The target is a Cupin 2 conserved barrel domain-containing protein from Roseobacteraceae.

Target sequence: MALNLIELLTAPDGQPFLDSSDVEFRSSNNDLMGKMARMSEPTSCRHMVFIELPAGFQSTTRVPDCDQIAVVLSGRLRIVATEGAVRSVQAGEVFRLPRAETSSHTLEVVGQETVTIMVVQA

Starting nanobody, numbered sequentially along the chain: DVQLVESGGGLVQPGGSLRLSCAASGRTDDLVLYGWFRQAPGKEREFVVAILINGSTKDAVSLEGRFTISRDNAKNTVYLQINSLRPEDTAVYYCASGLTYNVRRVNNPRSYDYWGQGTLVTVSS

All structures and binding outcomes described here are computed rather than measured.

The first variant carries T28A and D30S in the binder's CDR1. T28 has no steady contact, while D30 forms a salt bridge with target R76 and a backbone hydrogen bond to target S88. Judged against the starting design, the variant's predicted hold is firmer, and it becomes the parent. A28 also makes no contact, and S30 keeps the S88 bond while hydrogen-bonding to R76. A neutral partner may suffice because binder D29 already pairs with that arginine, although neither mutation can be credited alone.

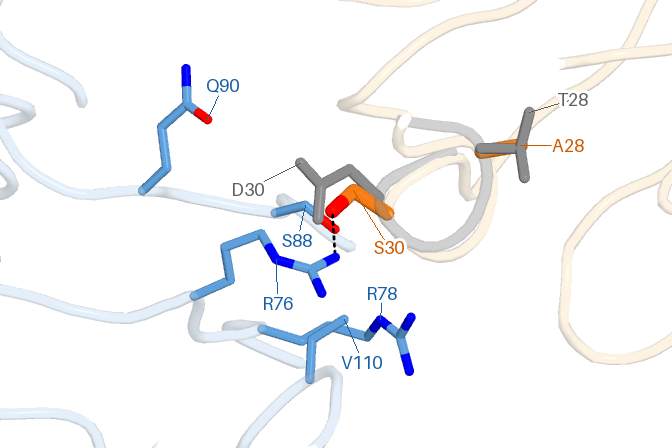
D30S and T28A near target R76, R78 and S88, with old side chains gray, new ones orange and target residues blue. These views use one predicted model apiece and draw its polar contacts as dashes; the text goes by what most predictions agree on, which may be fewer bonds.

The next variant combines R27K with Y101N in CDR3. In the parent, R27 lies near the like-charged target R76, and Y101 rests against target G84, A85 and V86. The variant is predicted to be strongly affinity-lowering and is discarded. K27 hydrogen-bonds to target Q90, and N101 keeps the backbone pairing with V86 and bonds to the G84 backbone. Losing nonpolar contact with V86 may outweigh these polar gains.

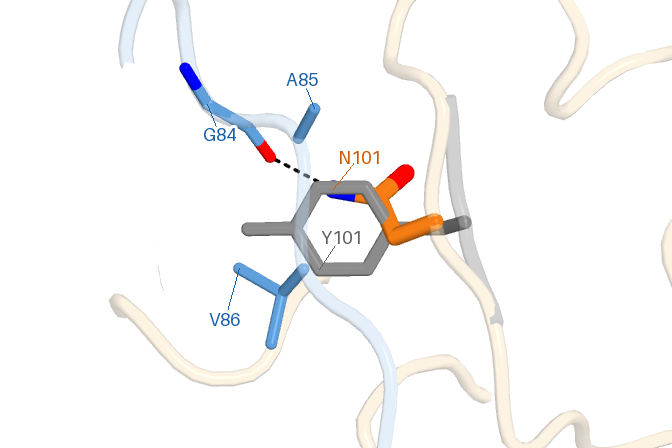
Y101N beside target G84, A85 and V86.

D29S, I53A, L99D and V103D span all three CDRs. D29 bonds to target R76 and R78, I53 grazes R78, and L99 and V103 pair backbones with target S88 and G84. With these mutations, predicted affinity falls sharply, and the parent stays. No reliable binding mode emerges, plausibly because a salt bridge is removed while charges replace nonpolar side chains at the interface.

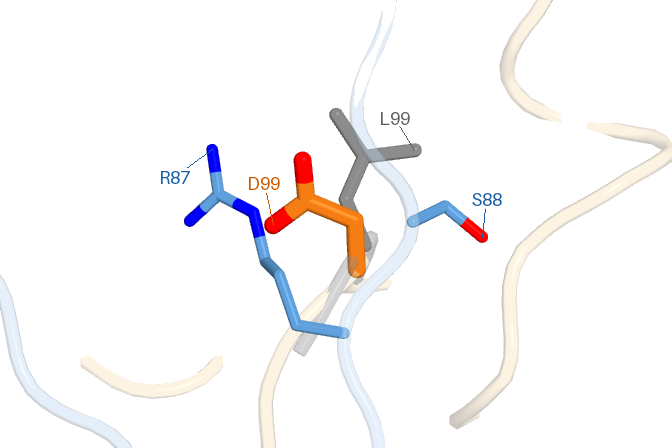
L99D near target R87 and S88, overlaid on the parent's pose.

S30P and R105G alter the serine that bonds to target R76 and S88 and the arginine that lies against target F17. This binder is expected to grip much worse and is set aside. The model cannot place it with confidence. Proline has neither a hydroxyl nor a backbone NH, so it could disrupt both bonds at position 30.

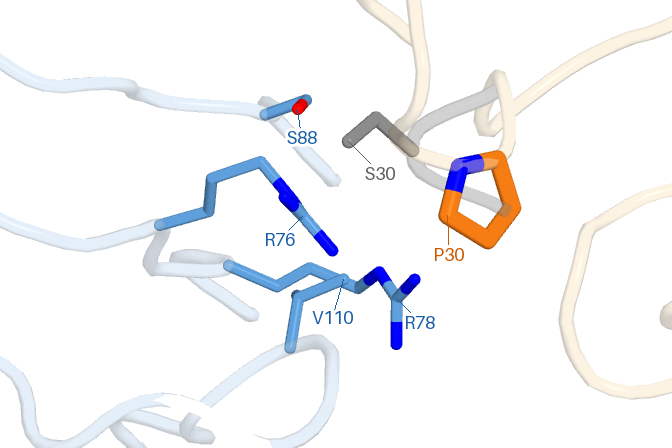
S30P near target R76, R78 and S88.

G98S, Y101V, R105P and N108R all fall in CDR3. Y101 covers target G84 to V86 and R105 touches target F17, while G98 and N108 lack steady contacts. Relative to the parent, the modelled hold is looser, so none is kept. V101 still pairs with V86, but the other new residues engage nothing. Binder R27 gains a salt bridge with target E93, while D29, S30 and V103 each lose a hydrogen bond, suggesting that the loops shift.

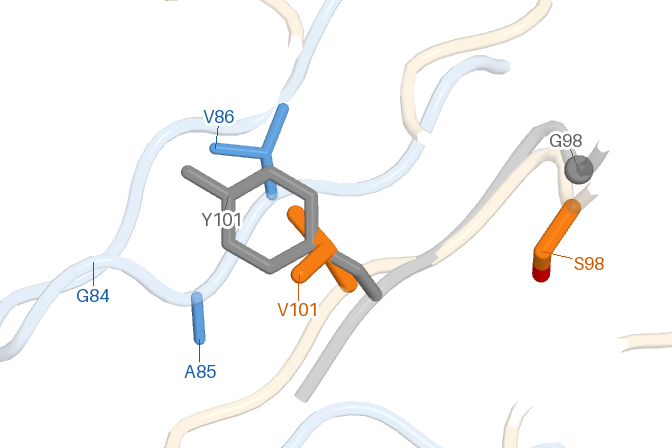
Y101V and G98S with target G84, A85 and V86.

D29H, V32T, L99I and Y101F change the binder's partner for target R76, its contact with target S88, and residues flanking target V86. The combination is predicted to be strongly affinity-lowering and is dropped. No dependable complex is found. Since histidine is mostly neutral, the lost attraction to R76 is one possible cause.

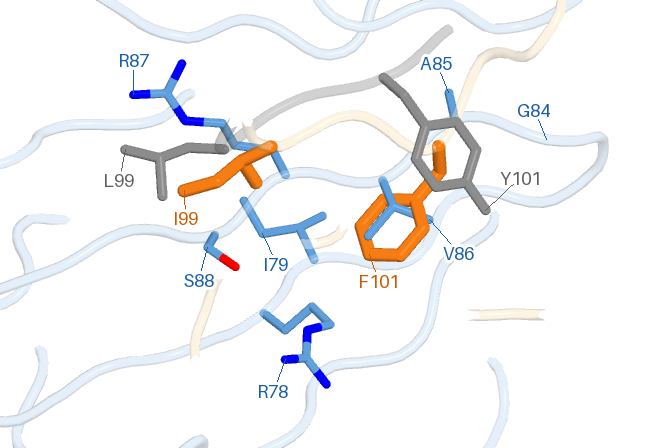
Y101F and L99I near target V86, R87 and S88, overlaid on the parent's pose.

Y34F, Y101V, R105G and N107Y come next. Of the old residues, only Y101, on target G84 to V86, and R105, on target F17, make steady contacts. When these mutations enter the binder, predicted affinity rises, and the variant becomes the parent. V101 keeps backbone and side-chain contact with V86, while F34, G105 and Y107 make no steady contacts. Binder I53 settles against target R78 and V86 and R27 against Q90, although V103 loses its backbone bond to G84. A closer fit may explain the gain, but Y101V also appeared in a poorer variant and cannot take the credit alone. The tolerance of R105G here points to proline as the likelier problem in the S30P variant.

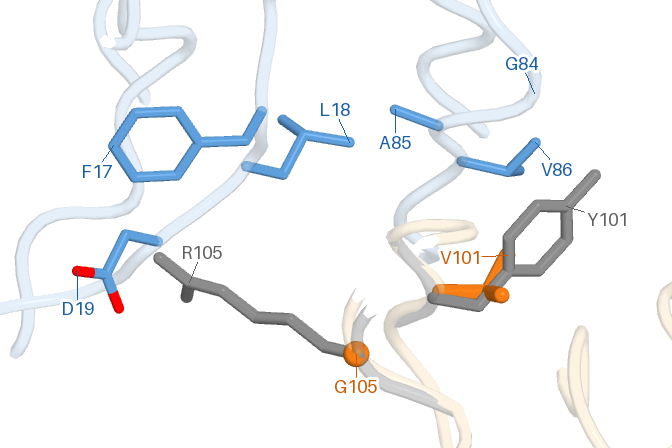
Y101V and R105G with target F17, L18 and G84 to V86.

R27K is now paired with N102S. R27 hydrogen-bonds to target Q90, while N102 lies against target F17 and L18 and bonds to the L18 backbone. This binder is predicted to grip far worse, and the parent stands. K27 sits against the positive R76, S102 loses contact, and binder V103 and R104 let go of target G84, D13 and Q15. Asparagine may therefore anchor this stretch of CDR3.

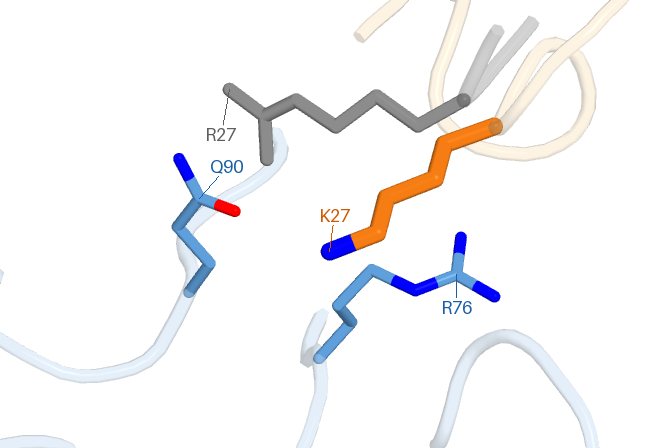
R27K with target R76 and Q90.

R27Q and N102F replace the same partners of target Q90, F17 and L18. Compared with the parent, the computed hold is much looser, and both are rejected. The variant has no convincing placement. Phenylalanine might seem suited to F17 and L18, but it is bulkier and cannot reproduce the amide's hydrogen bond.

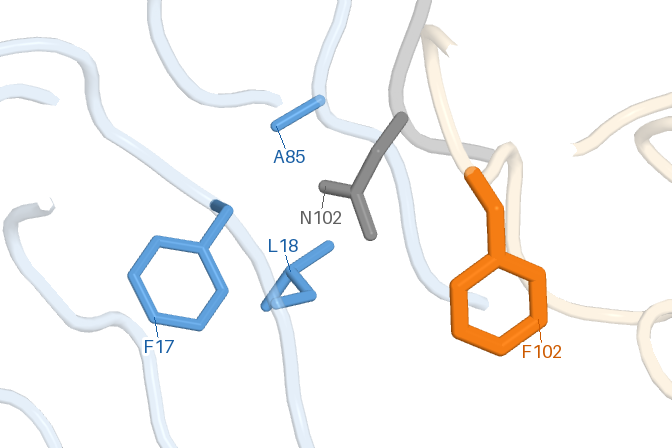
N102F near target F17, L18 and A85.

T100W, V101W, N102Y and R104T rewrite the middle of CDR3. The old residues contact target R87, V86, F17 with L18, and D13 with Q15, respectively. The set is predicted to be strongly affinity-lowering and is not retained. No trustworthy pose results, perhaps because consecutive aromatic side chains crowd the backbone pairing while the D13 salt bridge is removed.

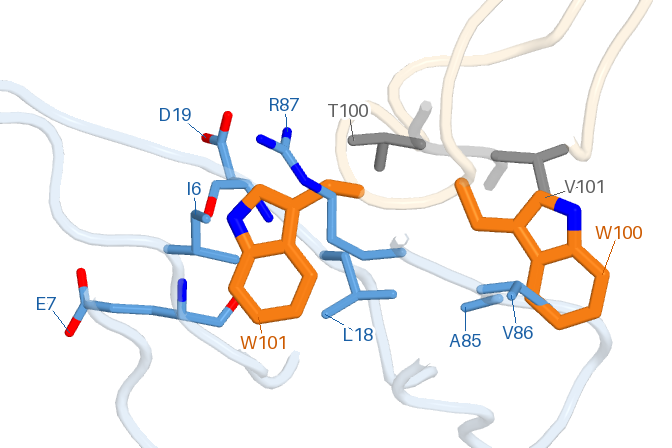
V101W and T100W near target L18, V86 and R87, overlaid on the parent's pose.

A28T, L52E, N54D and G105F alter binder positions with no steady target contact. Once they are introduced, predicted affinity drops steeply, so the parent is unchanged. F105 reaches target F17 and E52 brushes G84, but binder S30 loses its bond to R76 and I53 leaves V86. The added negative charge in CDR2 may be unwelcome near target E83, though the contacts do not settle this.

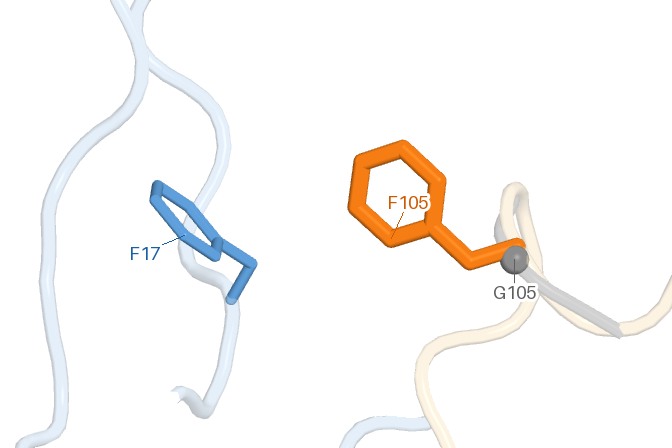
G105F beside target F17.

R27K returns with V32Q, changing the binder's contacts with target Q90 and V86. The binder is expected to grip much worse, and the pair is discarded. Its position on the target is unresolved. Glutamine may suit the nonpolar V86 poorly, but every variant containing K27 has also fared badly.

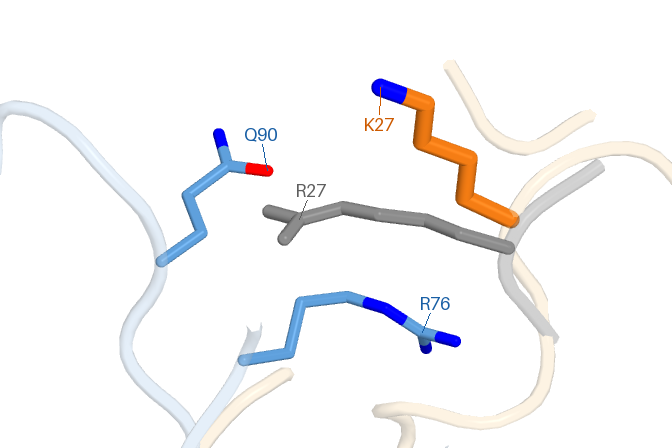
R27K near target R76 and Q90, overlaid on the parent's pose.

R27Y, D29N, S30A and R104E replace residues that bond to target Q90, R76 (through both D29 and S30) and D13. Against the parent, the predicted hold is far looser, and the variant is dropped. Y27 lies against R76, N29 offers it only a neutral hydrogen bond, and A30 keeps just the backbone bond to S88. E104 makes no contact and is probably repelled by D13. The loss of both salt bridges is a plausible cause.

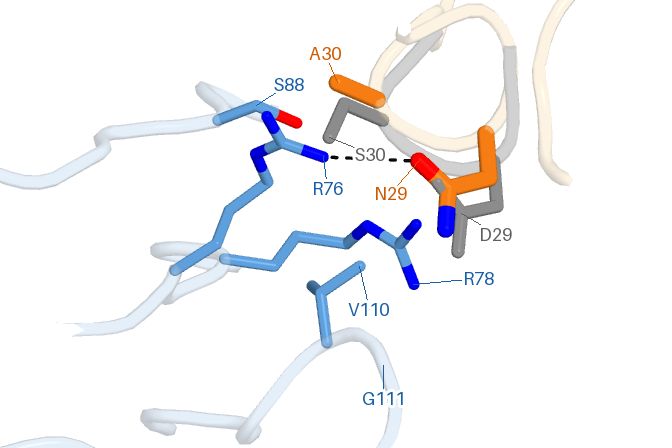
D29N and S30A with target R76, R78 and S88.

D29L, L52K, N102D and R104Y follow. L52 has no steady contact, whereas D29, N102 and R104 bond to target R76, L18 and D13. The variant is predicted to be strongly affinity-lowering and goes no further. It cannot be placed reliably. Both charge pairs are removed, and aspartate lacks the amide that presumably donates a hydrogen bond to the L18 backbone.

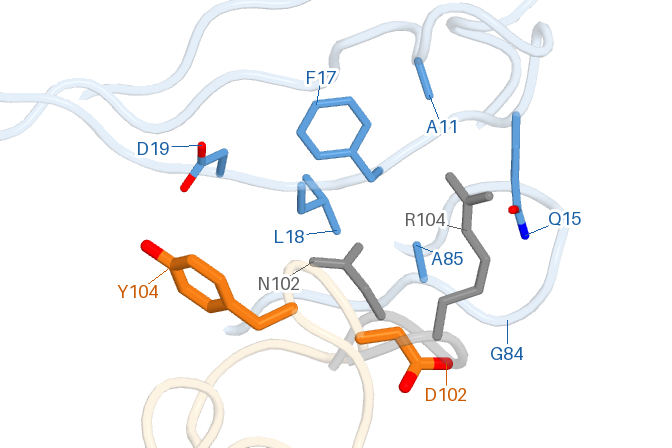
R104Y and N102D near target Q15, F17 and L18, overlaid on the parent's pose.

D29S, L52I, T100I and R104P change the partners of target R76, R87 and D13, along with the non-contacting L52. With these in the binder, computed affinity falls sharply, and the parent remains. No credible pose is obtained. Isoleucine resembles threonine in shape but lacks a hydroxyl for R87, which may compound the loss of the salt bridges.

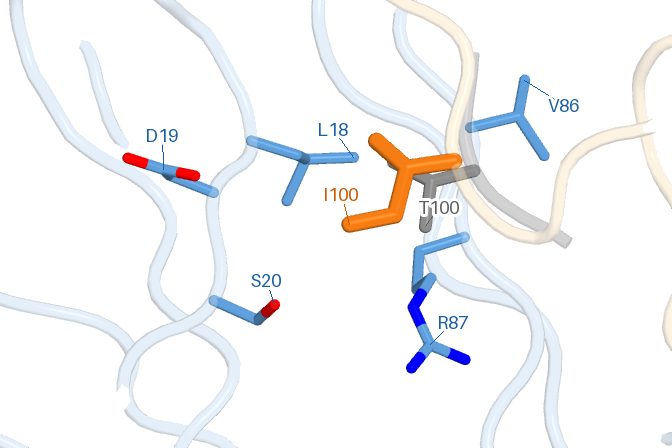
T100I near target V86 and R87.

T100W, V101F, N102M and V103K replace binder residues touching target R87, V86, F17 with L18, and G84. This binder is predicted to grip far worse and is rejected. Its binding mode is indeterminate, possibly because every new side chain is larger and the polar groups at 100 and 102 are gone.

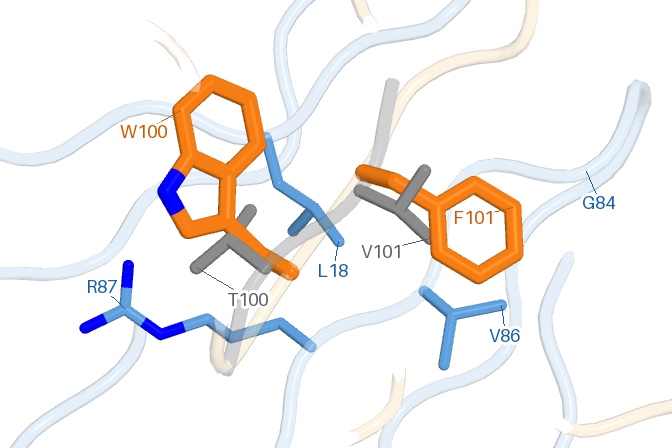
T100W and V101F near target L18, V86 and R87.

The best design overall carries T28A, D30S, Y34F, Y101V, R105G and N107Y. It is predicted to bind far better than the starting nanobody, with a confidently modelled interface.

Final sequence: DVQLVESGGGLVQPGGSLRLSCAASGRADSLVLFGWFRQAPGKEREFVVAILINGSTKDAVSLEGRFTISRDNAKNTVYLQINSLRPEDTAVYYCASGLTVNVRGVYNPRSYDYWGQGTLVTVSS

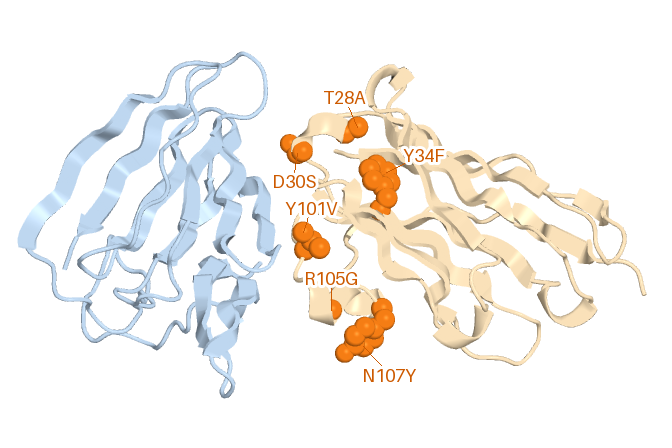
The final complex, with the target pale blue, the binder pale orange and side chains that differ from the start as orange spheres.

The predictions favor a binder whose CDR3 runs along the target strand from V86 to S88, pairing backbones through L99 and V101. Modest nonpolar side chains at binder positions 32, 53 and 101 suit target V86, and V103 rests on G84. Polar contacts surround this core: T100 bonds to target R87, N102 to the L18 backbone, and R27 to Q90. Complementary charges are favored at both ends, with binder D29, supported by S30, facing R76 and binder R104 facing D13.

Because mutations were always combined, these preferences remain inferences. The predictions argue against removing either salt bridge, replacing R27 or N102, placing proline at 30, adding acidic residues to CDR2, or crowding positions 100 to 102 with large side chains.